Designing a nanobody against a FlgD Ig-like domain

The target is a FlgD Ig-like domain-containing protein from unclassified Elusimicrobiota.

Target sequence: MAALAILCAGTLRAEGNPVQYLPGMAASGGLPREIITDLTNYPNPFDSRKPGMEGQTLISYMLAKDAKVSVEVYGLLGHRVRSWEFTAGANGGRQGSNLITWDGTNDAGRKVSKGGYLAQIVIETPETTVTAVRKIGVIH

Starting nanobody, numbered sequentially along its chain: EVQLVESGGGLVQAGGSLRLSCVASGITYGLYAMAWYRQPPGNERDWVATIIGGTTNYADSVKGRFTVSRDNAKNTLYLQMNSLEPEDTATYYCWDILRDIWGQGTLVTVSS

Structure prediction before any mutation:
Amino acid sequence: MAALAILCAGTLRAEGNPVQYLPGMAASGGLPREIITDLTNYPNPFDSRKPGMEGQTLISYMLAKDAKVSVEVYGLLGHRVRSWEFTAGANGGRQGSNLITWDGTNDAGRKVSKGGYLAQIVIETPETTVTAVRKIGVIH
Amino acid sequence: EVQLVESGGGLVQAGGSLRLSCVASGITYGLYAMAWYRQPPGNERDWVATIIGGTTNYADSVKGRFTVSRDNAKNTLYLQMNSLEPEDTATYYCWDILRDIWGQGTLVTVSS
């Protein structure tokens, strides 16, 4: 499962040409902008045992246009621990800023063990599918 | 229940300035991740600026003219708009990203 997610970093390159433009934005005359930018999370690492907002990490990214987005978190052994799906136009899939919280729980609602995790963000548009990844650390 | 209310819109001549405010009520913690969007007449809502924690981002069309800021003690988000152009005419909305709530909007009209 996760082996395919690890190979995603270069998927935005089309052979010889950029694949996406920002709709409705004035271009500076350079290359077309990527569909997803500024993927990060904070805090990283995060202590999932803390209460409230301190016990969560905020996964943030910018989208050039509305798109369907899937976010999946994998453990070091490649098993999926958590997933979200977002429709185009809602938070998670909205042109502009998006922010998703993860409290360090798996799909069953149980806290994951401390260690490294990989967040995979898959963006689907009618023209292409793009994948981006971010390493997330969980501490206790 | 959390509510966002924008204010500060109005009619201004090109080259002028306005400061928009977005006041949040009913929250128990501060405004960590907020954004401004605008909807020009007859067009789709479009991203303007975002503040997440201490980091700000701006659409290219407003960089250097608009500044987003936040006062968590007052639960208020601001958008300082300088060097306004007629193309900035729109209804401006604030968005609390984590709570996924929008304000009702405030109209900005920039006359030539």

All structures and binding effects described here are predicted by computation, not measured in a laboratory.

The first candidate carries Ile52Phe/Gly53Thr in the binder's CDR2 loop. Ile52 only grazes the target's Ser60 and Leu99, and Gly53 has no lasting contact. Is it predicted to be a stronger or weaker binder than the starting design? Much weaker. It finds no reliable position on the target, so the contacts cannot explain the loss.

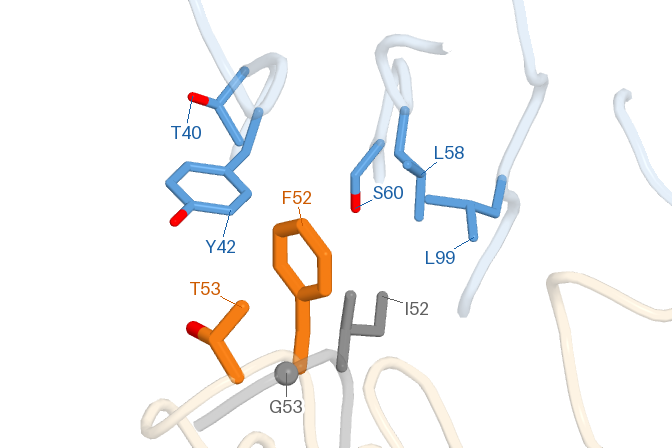
Ile52Phe/Gly53Thr near the target's Thr40, Tyr42, Leu58, Ser60 and Leu99, with old side chains gray, new ones orange and target residues blue. In every panel, a dashed line is a polar contact in that particular model; a bond that most other predictions lack is treated as absent in the text.

Suppose the starting design carried Tyr32Arg/Thr50Tyr/Ala59Gln/Trp95Tyr. Tyr32, in CDR1, rests on the target's Leu58, Thr50 hydrogen-bonds to its Ser97, and Trp95, in CDR3, lies against its Asn91 and Arg94. Ala59 has no regular partner. Would predicted binding be poorer? Yes, far poorer, with no dependable placement. Disturbing several working contacts together may be too much.

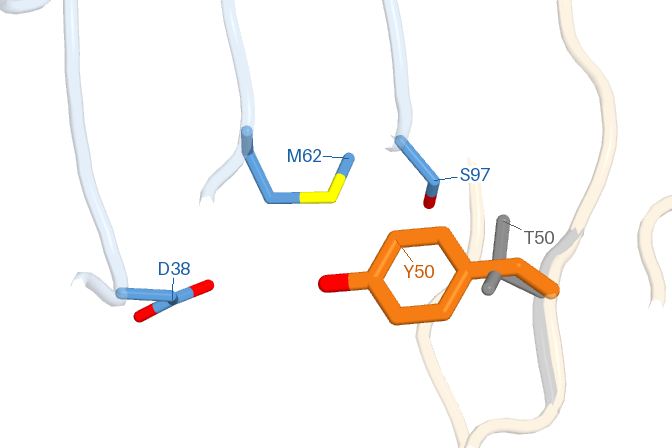
Thr50Tyr, overlaid on the earlier design's pose, near the target's Asp38, Met62 and Ser97.

Tyr29His/Ile52Phe changes a CDR1 tyrosine with no steady hold on the target, along with the isoleucine that skims the target's Ser60 and Leu99. True or false: this candidate is predicted to bind less well than the starting design. True. Its placement is uncertain, and the original contacts offer no clear reason.

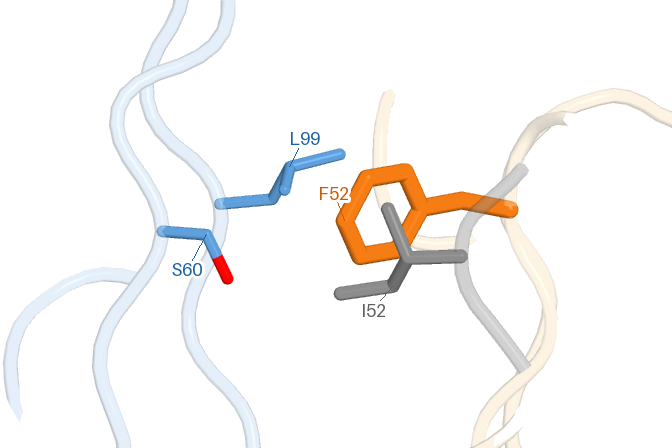
Ile52Phe beside the target's Ser60 and Leu99.

Tyr32Ala/Ile97Tyr removes the ring lying on the target's Leu58 and enlarges a CDR3 residue that meets its Leu99. Does this hurt or help predicted binding? It hurts greatly, and no convincing complex forms. Alanine may be too short to cover the target's leucine, or tyrosine too bulky at position 97.

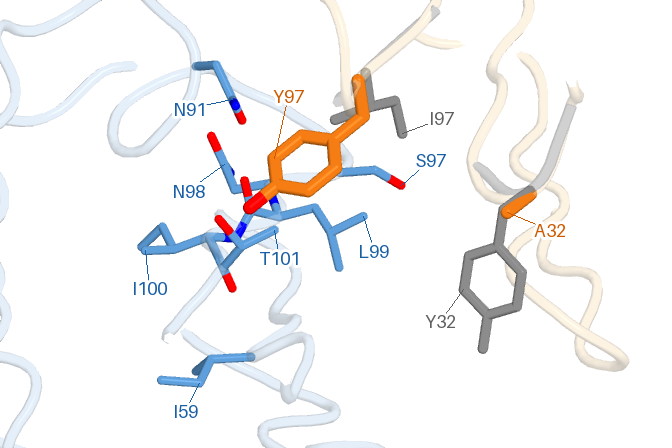
Tyr32Ala/Ile97Tyr, overlaid on the earlier pose, with target residues including Asn91, Ser97, Asn98 and Leu99.

Leu98Gln/Asp100Trp alters CDR3, where Leu98 touches the target's Leu99 and Asp100 just brushes its Asn91 and Arg94. Is predicted binding stronger or weaker than at the start? Far weaker, without a settled pose. Glutamine gives up a hydrophobic contact, and tryptophan replaces a negative charge near an arginine; either could contribute.

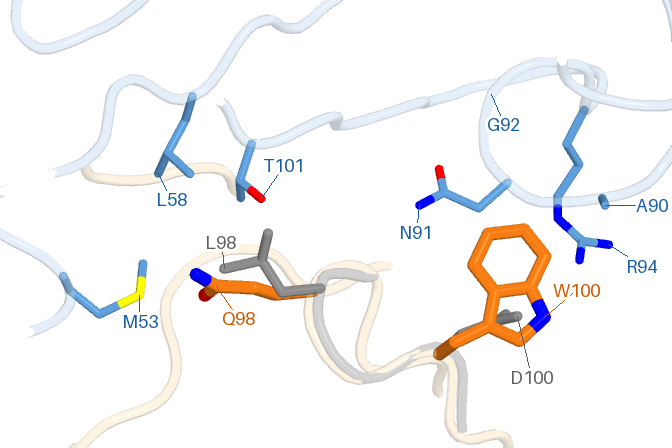
Leu98Gln/Asp100Trp, overlaid on the earlier pose, near the target's Met53, Leu58, Asn91 and Arg94.

Suppose Tyr32Asn/Ile97Phe replaced the binder residues that lean on the target's Leu58 and Leu99, respectively. Would the modelled binder be poorer than the starting one? Yes, much poorer, and it cannot be placed with confidence. Polar asparagine is probably a poor partner for leucine, and a rigid ring may not fit position 97.

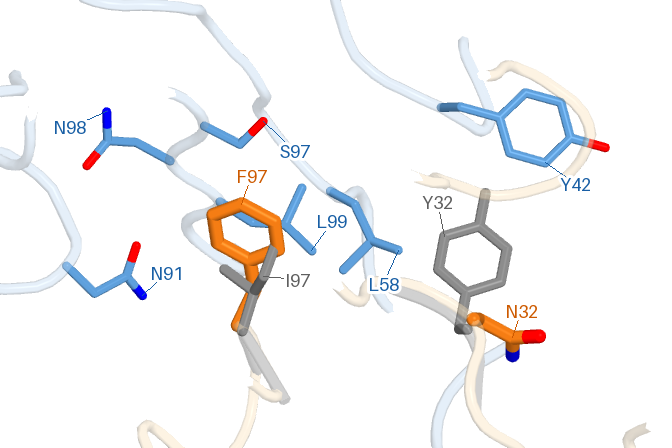
Tyr32Asn/Ile97Phe, overlaid on the earlier pose, near the target's Tyr42, Leu58, Asn98 and Leu99.

Now take Ile52Leu/Ala59Trp/Leu98Trp/Asp100His. Leu98 sits against the target's Leu99, Ile52 lightly touches its Ser60 and Leu99, Asp100 grazes its Asn91 and Arg94, and Ala59 has no consistent contact. True or false: predicted binding falls below that of the starting design. True, by a wide margin. Without a trustworthy pose, the cause stays unclear.

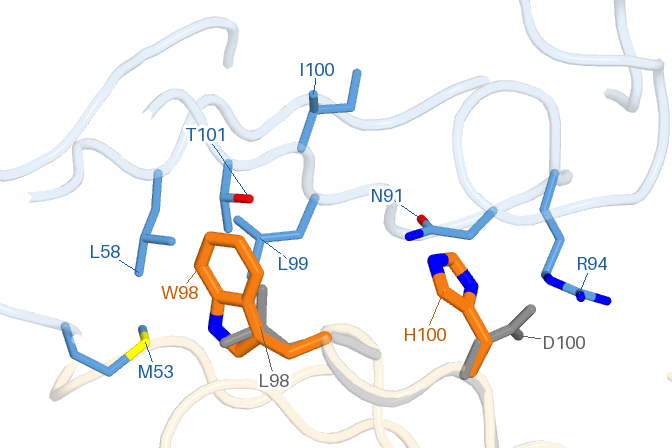
Leu98Trp/Asp100His, overlaid on the earlier pose, near the target's Met53, Leu58, Asn91, Arg94 and Leu99.

Ile52Phe/Ile97Met changes two isoleucines around the target's Leu99: Ile52 only skims it and Ser60, while Ile97 presses against it. Does the pair hurt or help predicted binding? It helps greatly, and this becomes the best design so far. Phe52 covers the target's Leu58, Ser60 and Leu99, Met97 lies along its Ser97, Asn98 and Leu99, and the binder's Tyr29 now reaches the target's Met53. A broad ring and a flexible chain seem to fit this strand surface well together. Phe52 appeared in two unsuccessful candidates, so its value may depend on having methionine at 97.

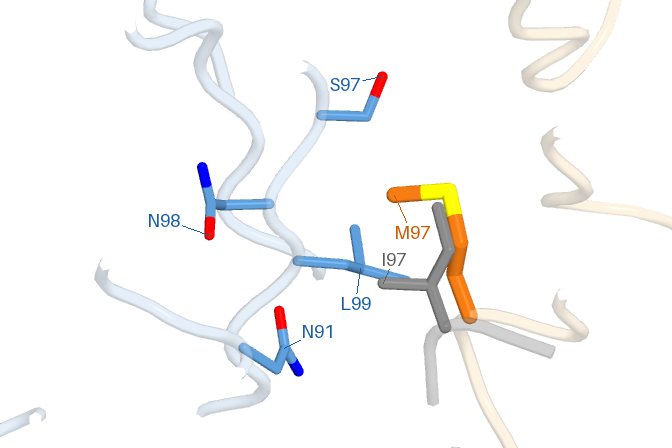
Ile97Met beside the target's Asn91, Ser97, Asn98 and Leu99.

Tyr29His/Leu98Tyr is added to that design, in which Tyr29 touches the target's Met53 and Leu98 meets its Met53, Leu58 and Leu99. Is the candidate predicted to bind more strongly or more weakly? More strongly, so both mutations are kept. His29 loses its contact, but Tyr98 lies against the target's Met53, Leu58 and Thr101 and hydrogen-bonds to its Gln56. The binder's Tyr32 also gains the target's Tyr42, and Trp95 gains its Ser97. Tyr98 is the likelier contributor, offering a ring to the hydrophobic patch and a hydroxyl to its polar edge.

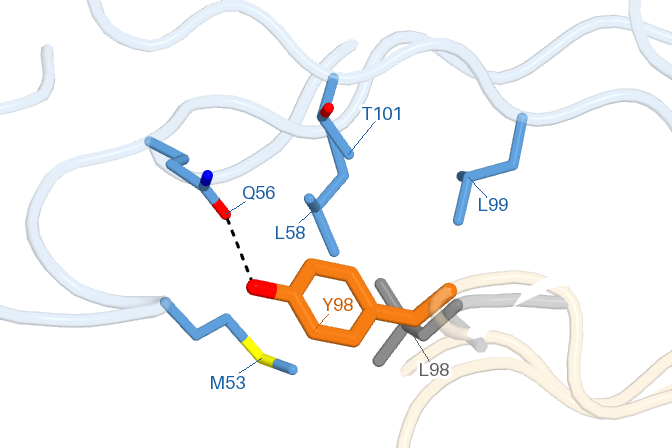
Leu98Tyr among the target's Met53, Gln56, Leu58, Leu99 and Thr101.

Suppose the best design so far took on Phe52Leu/Thr55Ile/Met97Ile/Tyr98Ile. Phe52 covers the target's Leu58, Ser60 and Leu99, Met97 follows its Ser97 to Leu99, and Tyr98 holds its Met53, Gln56, Leu58 and Thr101. Thr55 has no stable contact. Would predicted binding be poorer? Yes, far poorer, with no reliable pose. The replacements are all hydrophobic, which suggests that shape and reach matter as well as greasiness.

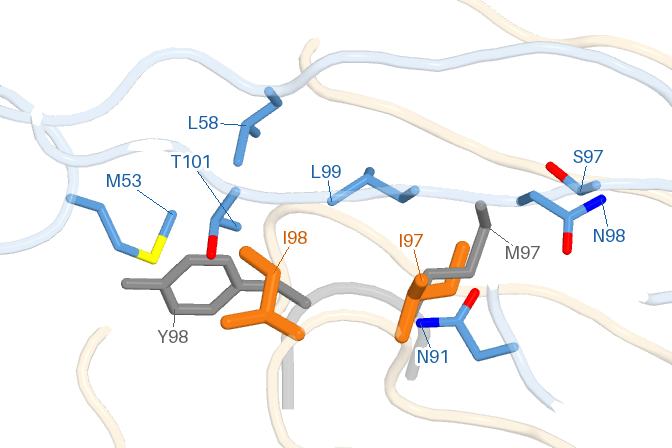
Met97Ile/Tyr98Ile near the target's Met53, Leu58, Ser97, Asn98, Leu99 and Thr101.

Trp95Asp/Met97Val shortens the side chain against the target's Asn91, Arg94 and Ser97 and the one along its Ser97, Asn98 and Leu99. True or false: predicted binding drops below that of the best design so far. True, and steeply. No credible complex emerges. Aspartate could in principle pair with the arginine, but that seems not to offset the lost surface.

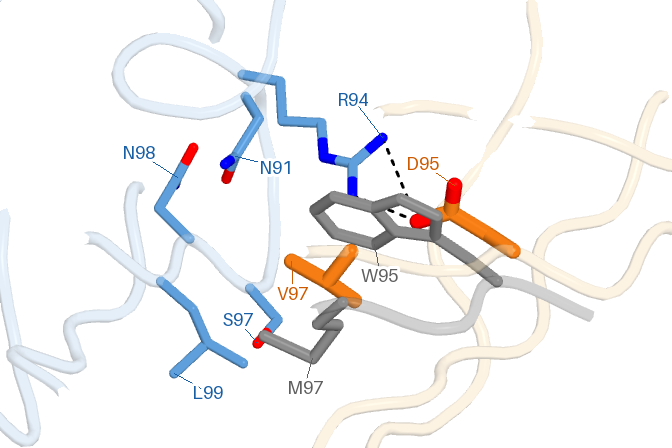
Trp95Asp/Met97Val near the target's Asn91, Arg94, Ser97, Asn98 and Leu99.

Thr50Met/Trp95Thr replaces the threonine hydrogen-bonded to the target's Ser97 and the tryptophan spanning its Asn91, Arg94 and Ser97. Does this hurt or help predicted binding? It hurts badly. Met50 still touches that serine but loses the hydrogen bond, and Thr95 has no lasting contact. Elsewhere, the binder's Trp47 gains the target's Ser97, Asn57 hydrogen-bonds to its Asp38, and Glu44 is no longer close to its like-charged Asp66. These gains apparently cannot repay the missing ring and bond.

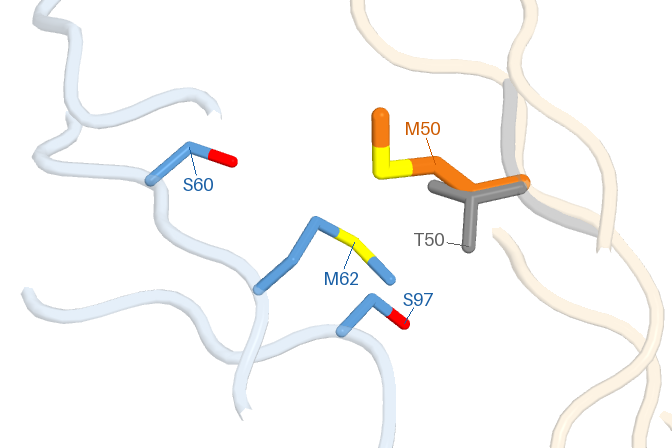
Thr50Met beside the target's Ser60, Met62 and Ser97.

In Tyr32Trp/Asp100His, the outgoing tyrosine rests on the target's Tyr42 and Leu58, and the aspartate just reaches its Asn91. Is this predicted to be stronger or weaker than the best design so far? Much weaker, with its position left uncertain. Tryptophan may crowd the site, though the loss of aspartate could also matter.

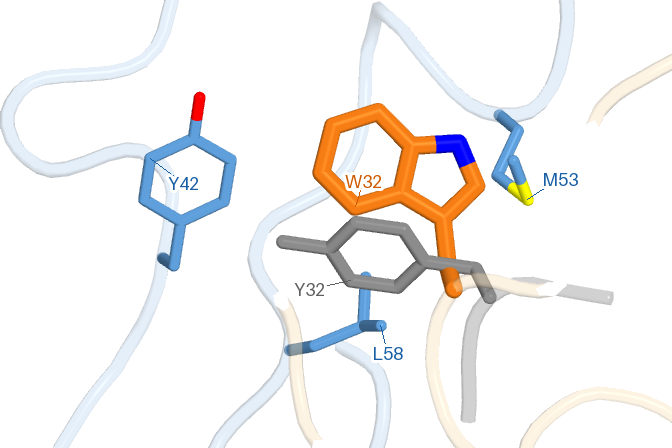
Tyr32Trp near the target's Tyr42, Met53 and Leu58.

Suppose Phe52Leu/Tyr98Phe were present. Phe52 lies over the target's Leu58, Ser60 and Leu99, while Tyr98 meets its Met53, Leu58 and Thr101 and bonds to its Gln56. Would predicted binding be poorer than in the best design so far? Yes, poorer. Leu52 only brushes the target's Ser60 and Leu99. Phe98 keeps the ring contacts and adds the target's Leu99, but has no hydroxyl for Gln56. Reduced coverage and the lost hydrogen bond are both plausible causes.

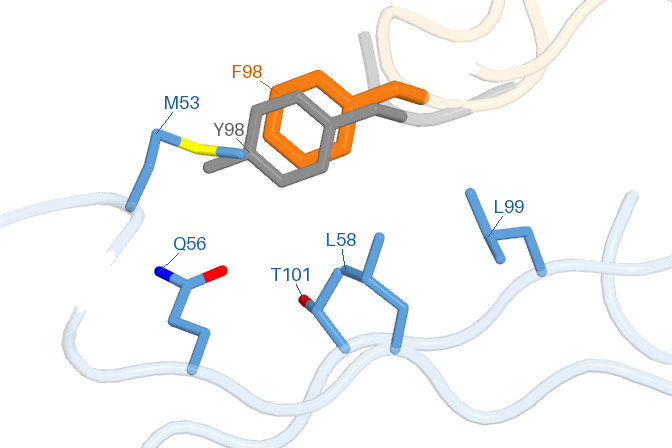
Tyr98Phe among the target's Met53, Gln56, Leu58, Leu99 and Thr101.

Tyr32Asp/Asp100Phe changes the ring on the target's Tyr42 and Leu58 and the aspartate grazing its Asn91. True or false: the candidate is expected to bind less well than the best design so far. True, far less well, and it has no dependable pose. Burying a charge against leucine is likely costly, although Phe100 may share responsibility.

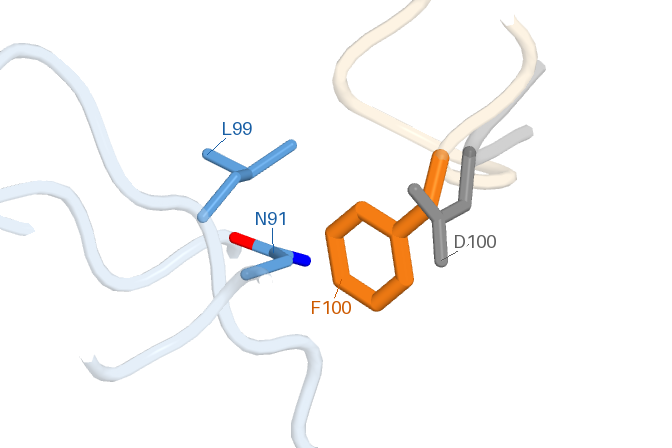
Asp100Phe, overlaid on the earlier pose, near the target's Asn91 and Leu99.

Consider Leu31Met/Tyr32Ile/Gly53Thr/Thr55Leu, spread across CDR1 and CDR2. Only Tyr32 has steady contacts, with the target's Tyr42 and Leu58. Does the set hurt or help predicted binding? It helps, and all four mutations are carried forward. Ile32 keeps both contacts and Thr53 reaches the target's Tyr42, while Met31 and Leu55 find no regular partners. The binder's His29, Ala33 and Phe52 also gain the target's Met53, Leu99 and Tyr42, respectively. A compact hydrophobic residue at 32 may let both loops settle closer, but no single mutation can be credited.

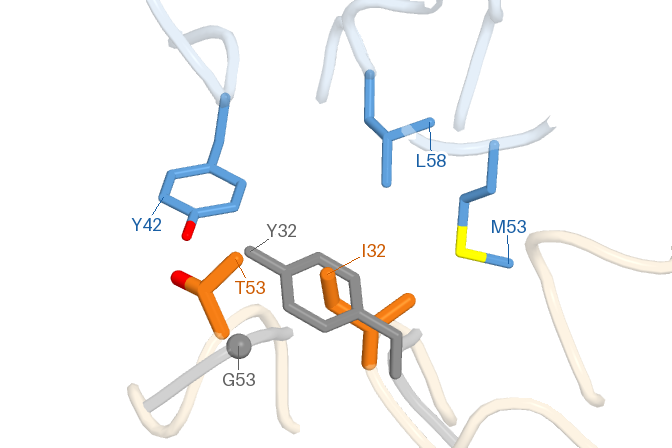
Tyr32Ile/Gly53Thr near the target's Tyr42, Met53 and Leu58.

Tyr98Phe/Arg99Phe is made on this new design. Tyr98 touches the target's Met53, Leu58 and Thr101 and hydrogen-bonds to its Gln56, while Arg99 has no consistent contact. Is predicted binding stronger or weaker? Much weaker, with no reliable placement. Losing the Gln56 bond may contribute, and swapping arginine for a hydrophobic ring could unsettle the loop.

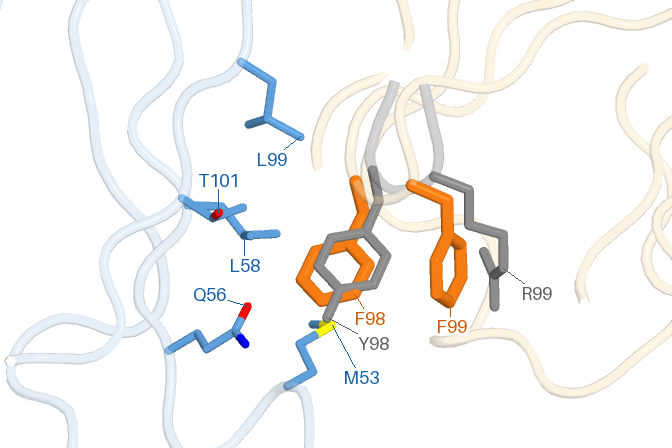
Tyr98Phe/Arg99Phe near the target's Met53, Gln56, Leu58, Leu99 and Thr101.

The best design overall carries Tyr29His/Leu31Met/Tyr32Ile/Ile52Phe/Gly53Thr/Thr55Leu/Ile97Met/Leu98Tyr. It is predicted to bind far better than the starting nanobody, with a confidently modelled interface.

Final sequence: EVQLVESGGGLVQAGGSLRLSCVASGITHGMIAMAWYRQPPGNERDWVATIFTGLTNYADSVKGRFTVSRDNAKNTLYLQMNSLEPEDTATYYCWDMYRDIWGQGTLVTVSS

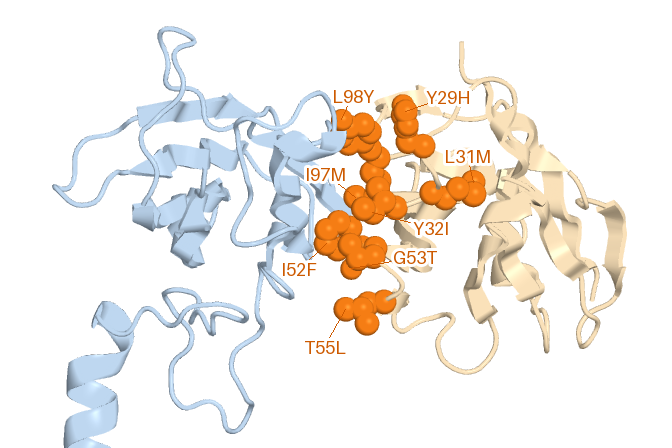
The final complex, with the target pale blue, the binder pale orange and side chains that differ from the start as orange spheres.

The predictions favor close hydrophobic cover over the target's Tyr42, Met53, Leu58 and Leu99. On the binder, that means an aromatic ring at 52, a flexible methionine at 97, a compact hydrophobe such as isoleucine at 32, and a tyrosine at 98 whose hydroxyl reaches the target's Gln56. His29, Ala33 and Thr53 add supporting contacts.

They also favor keeping the grip on the target's Asn91 to Ser97 stretch. The binder's Trp95, Tyr37 and Trp102 lie against the target's Arg94, and Trp47 meets its Met62, Gln95 and Gly96. Hydrogen bonds run from the binder's Tyr37, Asp46, Trp47 and Thr50 to the target's Gln95 or Ser97, and from Asn57 to its Asp38.

The predictions disfavor candidates that replace the binder's Trp95, Thr50 or Asp100, put a tiny, charged, small polar or very bulky residue at 32, use leucine at 52, place a ring or valine at 97, or remove the hydroxyl at 98. Because mutations always came in groups, these are lessons about combinations: Phe52, His29 and Thr53 each appeared in a candidate with weaker predicted binding before earning a place alongside better partners.